An arginine projects from a β-sheet beside a valine-rich patch and an exposed strand edge in PhnG, a subunit of alpha-D-ribose 1-methylphosphonate 5-triphosphate synthase from Rhizobium meliloti. This site is the target of a 63-residue minibinder. All structures and effects described here are computed, and none has been confirmed by experiment.

Target sequence: MMDAAKTSDDAGVAQRREGMRLLARATLGELSLAWDAIDDKPEVAPVRGPETGLVMVRGKIGGGGDPFNLGEATVSRATVRLSTGEVGHGQLLGTDKARARLAAIFDALFQSAAHRASVEALHEQVAARLDAEDRRKAEETAATRVDFFTMVRGED

Starting binder: GLSVEVEIDDPEYRPSEVLEQLSEDKYRVTINLENKETGLISTIIMTFILKDGKHRILEIRQQ

Each design mutates the reference, meaning the best binder so far, and is compared with it. Mutations always refer to the binder.

Design 1, S3Y+I31E+L40I+H55V, is predicted to diminish binding sharply. Binder I40 keeps the leucine's contacts, but I31E loses the packing against target V57, and H55V removes hydrogen bonds to the target backbone at N69 and L70. The binder shifts, and its first strand pairs with the target edge in a different register. Placing a charge beside a hydrophobic patch may contribute.

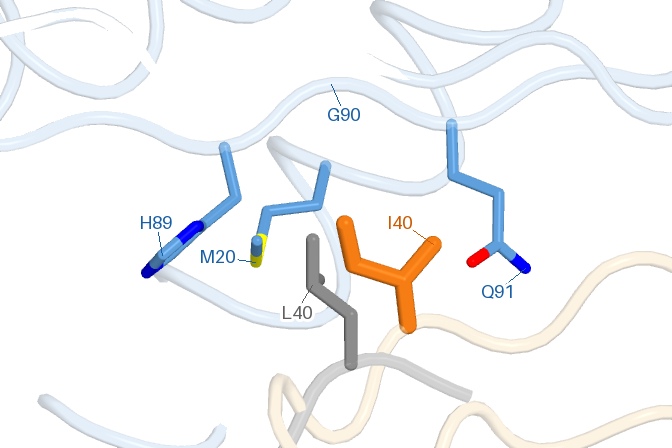
L40I beside target M20, H89, G90 and Q91, with the old side chain gray, the new one orange and target residues blue. These views use one predicted model apiece and draw its polar contacts as dashes; a bond that most other predictions lack is treated as absent in the text.

Design 2, E5W+E7V+Y13F, is predicted to be tolerated, without a gain. Binder W5 lies across target R58 to K60 and P67, V7 replaces a salt bridge to target R58 with packing, and F13 adds contact with target R77. Both first-strand positions keep their backbone hydrogen bonds, which may matter more than their side chains.

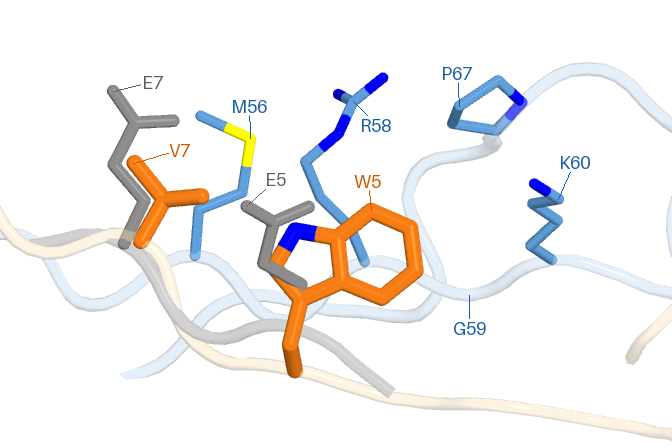
E5W+E7V with target M56, R58, K60 and P67.

For design 3, E7W+I8L+H55Y+Q62V, predicted binding is essentially unchanged. E7W trades the target R58 salt bridge for packing on target M56. H55Y gives up its hydrogen bonds but reaches target I61, and binder L8 still meets target V55. The binder shifts, and added packing perhaps offsets the polar losses.

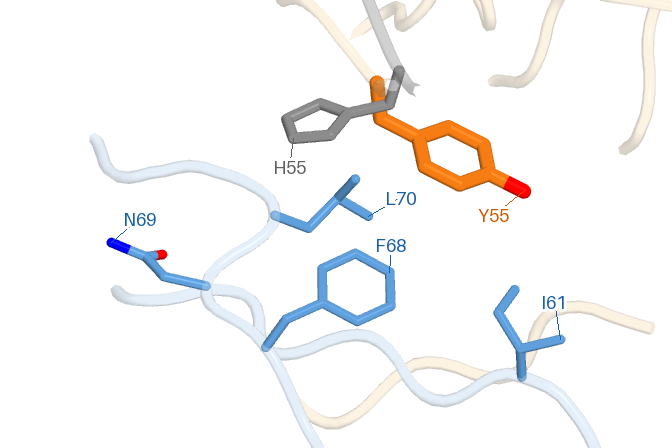
H55Y with target I61, F68, N69 and L70.

Design 4, V6M+E7M+D9M+I60N, is expected to bind about as well as the reference. Binder position 6 moves from target V57 to V55, M7 rests against target R58, and N60 hydrogen-bonds to the backbone of target E72. Binder M9, like the aspartate, only grazes target L54.

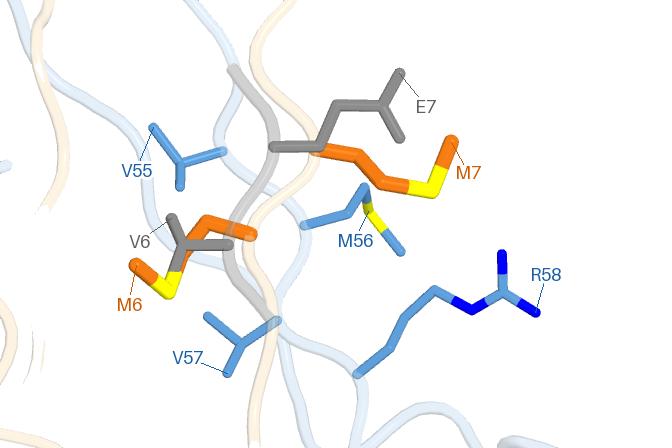
V6M+E7M along target V55 to R58.

Design 5, L2Y+I8F+E12S+N35D, is expected to be a much weaker binder. Binder F8 spreads over target G53 to V55 and V75, while binder Y13 and I31 lose their packing. Salt bridges to target R48 and R77 pass from binder position 12 to 35, which gives up its hydrogen bond to target Q91. The phenylalanine may crowd its neighbors, although its effect is not isolated.

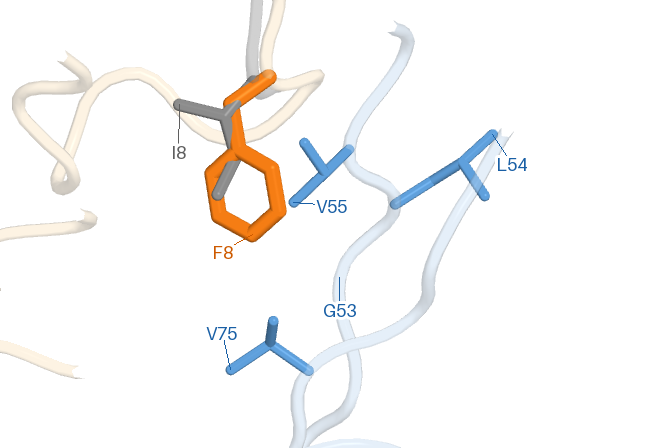
I8F with target G53, L54, V55 and V75.

In design 6, D10N+L33F+L40A+Q62N is predicted to impair binding. D10N removes a salt bridge to target R77, and the short binder A40 no longer reaches target M20 or H89. L33F changes the packing on the target sheet and loses a hydrogen bond to target Q91. The binder moves and several original strand-pairing bonds break, plausibly because bulk has been redistributed across its face.

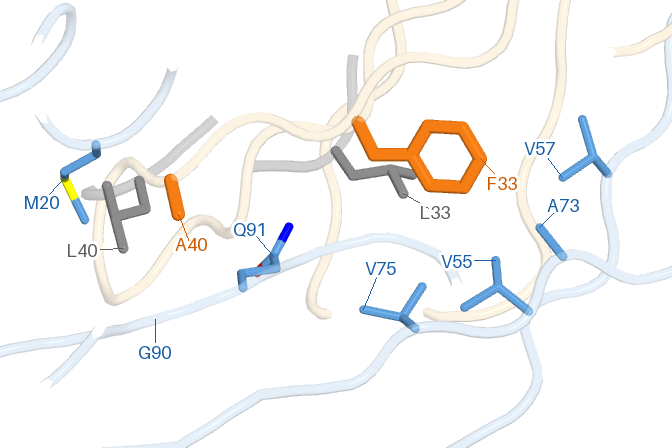
L33F+L40A with target M20, V55, V57, A73 and Q91.

Design 7, D9S+N35E+L40R+H55P, is predicted to be damaging, though with some doubt. Binder S9 gains hydrogen bonds to the backbone of target L54, and E35 pairs with target R77. However, L40R loses contact with target M20, and proline cannot supply the hydrogen bonds of binder H55. These losses may outweigh the gains.

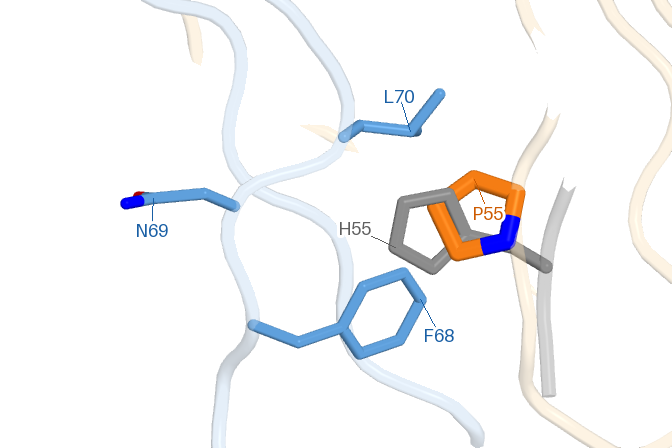
H55P with target F68, N69 and L70.

Design 8, S3E+D9S+T38I+L50F, is predicted to improve binding and replaces the starting binder as the reference. Binder S9 again extends the strand pairing to target L54, now with binder L40 and H55 intact, and E3 retains the backbone bond to target K60. T38I adds target M20 to its contact with H89, while L50F adds target F68 to I61. Longer pairing and broader hydrophobic coverage could both contribute.

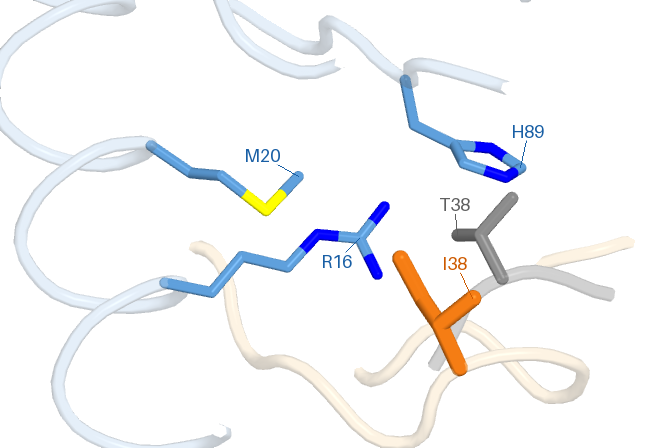
T38I with target R16, M20 and H89.

Weaker binding is expected for design 9, E7F+I38Q+I44Y+Q63W. The new aromatics all find partners: binder F7 meets target R58, Y44 meets target V75, L92 and L93, and W63 meets target R21. Yet I38Q loses target M20, and binder V4, V6 and I8 lose their packing on target V57 and V55. The added bulk may compromise the close fit of the first strand.

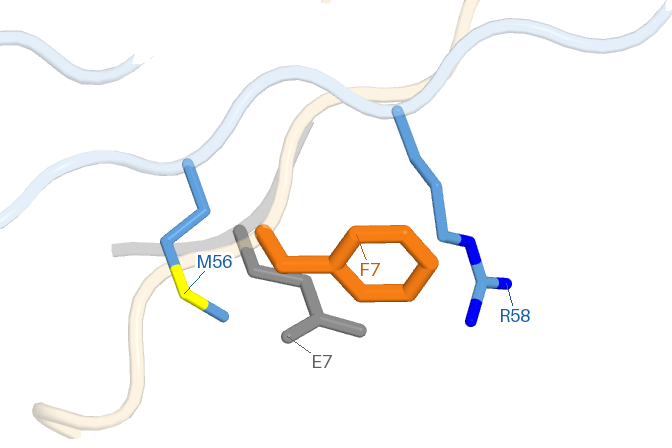
E7F with target M56 and R58.

Design 10, E3Y+E5Q+Y13N, is predicted to diminish binding. Binder positions 3 and 5 keep their backbone pairing and add contacts with target G62 and R58, respectively. Y13N exchanges packing on target Q91 for a hydrogen bond, and binder E12 loses its salt bridge to target R77. Losing the ring at position 13 is a possible cause, since phenylalanine appears tolerated in design 2.

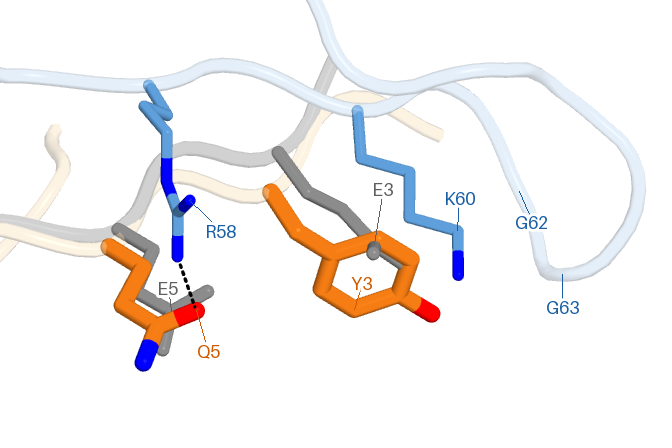
E3Y+E5Q with target R58, K60, G62 and G63.

The mutations of design 11, V6I+I38T+L40Q+M46Y, are predicted to be damaging. V6I and M46Y both give up packing on target V57, and I38T withdraws from target M20. Although binder Q40 gains a hydrogen bond to the backbone of target Q91, the first strand slips in register. Packing around target V57 may help hold that alignment.

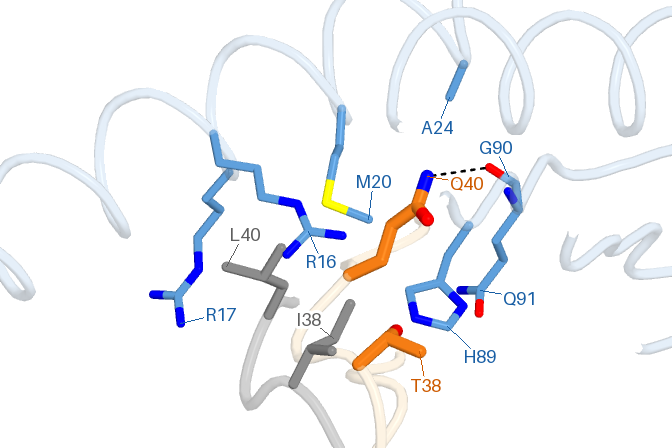
I38T+L40Q with target R16, R17, M20, H89 and Q91.

Design 12, I8D+N32D+I49L+Q63A, is predicted to be slightly advantageous and becomes the reference. I8D exchanges packing on target V55 for a salt bridge to target R77, which binder D10 and E12 release. A carboxylate on the paired strand may be better placed for this arginine than those on the loop. Binder D32 and L49 make no persistent target contact, and A63 keeps a backbone hydrogen bond to target R21 but loses that to R25.

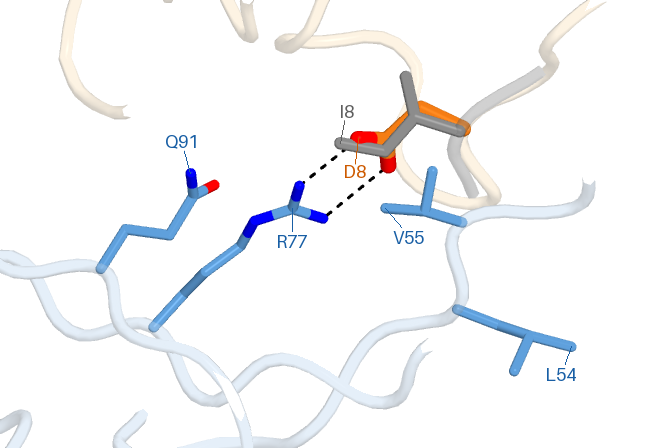
I8D with target L54, V55, R77 and Q91.

Design 13, V18T+L40M+Q62N, is predicted to boost binding slightly and is carried forward. The flexible binder M40 lies along target helix residues R16, R17 and M20, where the reference leucine packs only against R17. Binder N62 adds a hydrogen bond to the backbone of target A24, and binder D32 now pairs with target R17, although binder I38 loses target M20. Binder T18 has no lasting target contact. Q62N also occurs in the unfavorable design 6, so its own value is uncertain.

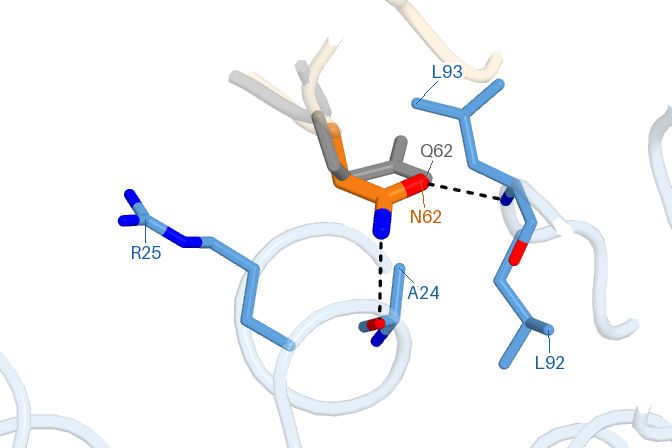
Q62N with target A24, R25, L92 and L93.

Design 14, E7S+D8T+S9D+M40L, is expected to be a weaker binder. E7S loses both packing on target M56 and the salt bridge to target R58, while the bridge to target R77 moves from binder position 8 to 9. Binder L40 scarcely reaches the helix, and binder D32 loses target R17. Reduced contact with either strand or helix could explain the decline.

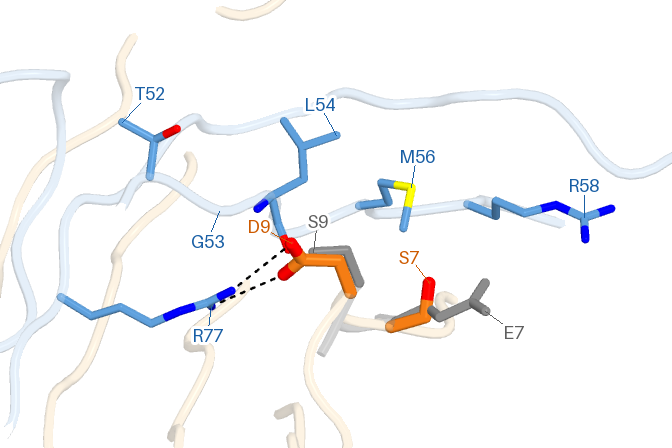
E7S+S9D with target G53, L54, M56, R58 and R77.

Design 13 is the best overall and is predicted to bind far more strongly than the starting binder, with a confidently modelled interface. It carries S3E+I8D+D9S+V18T+N32D+T38I+L40M+I49L+L50F+Q62N+Q63A.

Final binder: GLEVEVEDSDPEYRPSETLEQLSEDKYRVTIDLENKEIGMISTIIMTFLFKDGKHRILEIRNA

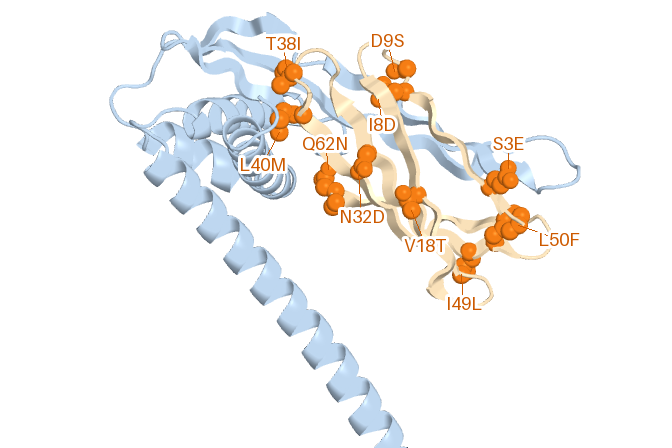
The final complex, with the target pale blue, the binder pale orange and side chains that differ from the start as orange spheres.

The predictions favor a binder whose positions 1, 3, 5, 7 and 9 pair through the backbone with target G62, K60, R58, M56 and L54. Side chains at binder positions 5 and 7 can vary, and serine suits position 9. Acidic residues at binder positions 7, 8, 10 and 32 complement target R58, R77, R48 and R17. Moderately sized hydrophobic residues at binder positions 6, 33 and 46 cover target V55 and V57, while phenylalanines at 48 and 50 meet target L70, I61 and F68. The favored binder also has an aromatic at 13, isoleucine at 38, methionine at 40, and side chains at 55 and 62 that hydrogen-bond to the target backbone.

The predictions disfavor combinations that put a charge at binder position 31, add aromatic bulk at 8, 33, 44 or 46, place small or polar residues at 38 or 40, or shift the strand register. Because every design changes several residues, these preferences for individual positions remain inferences.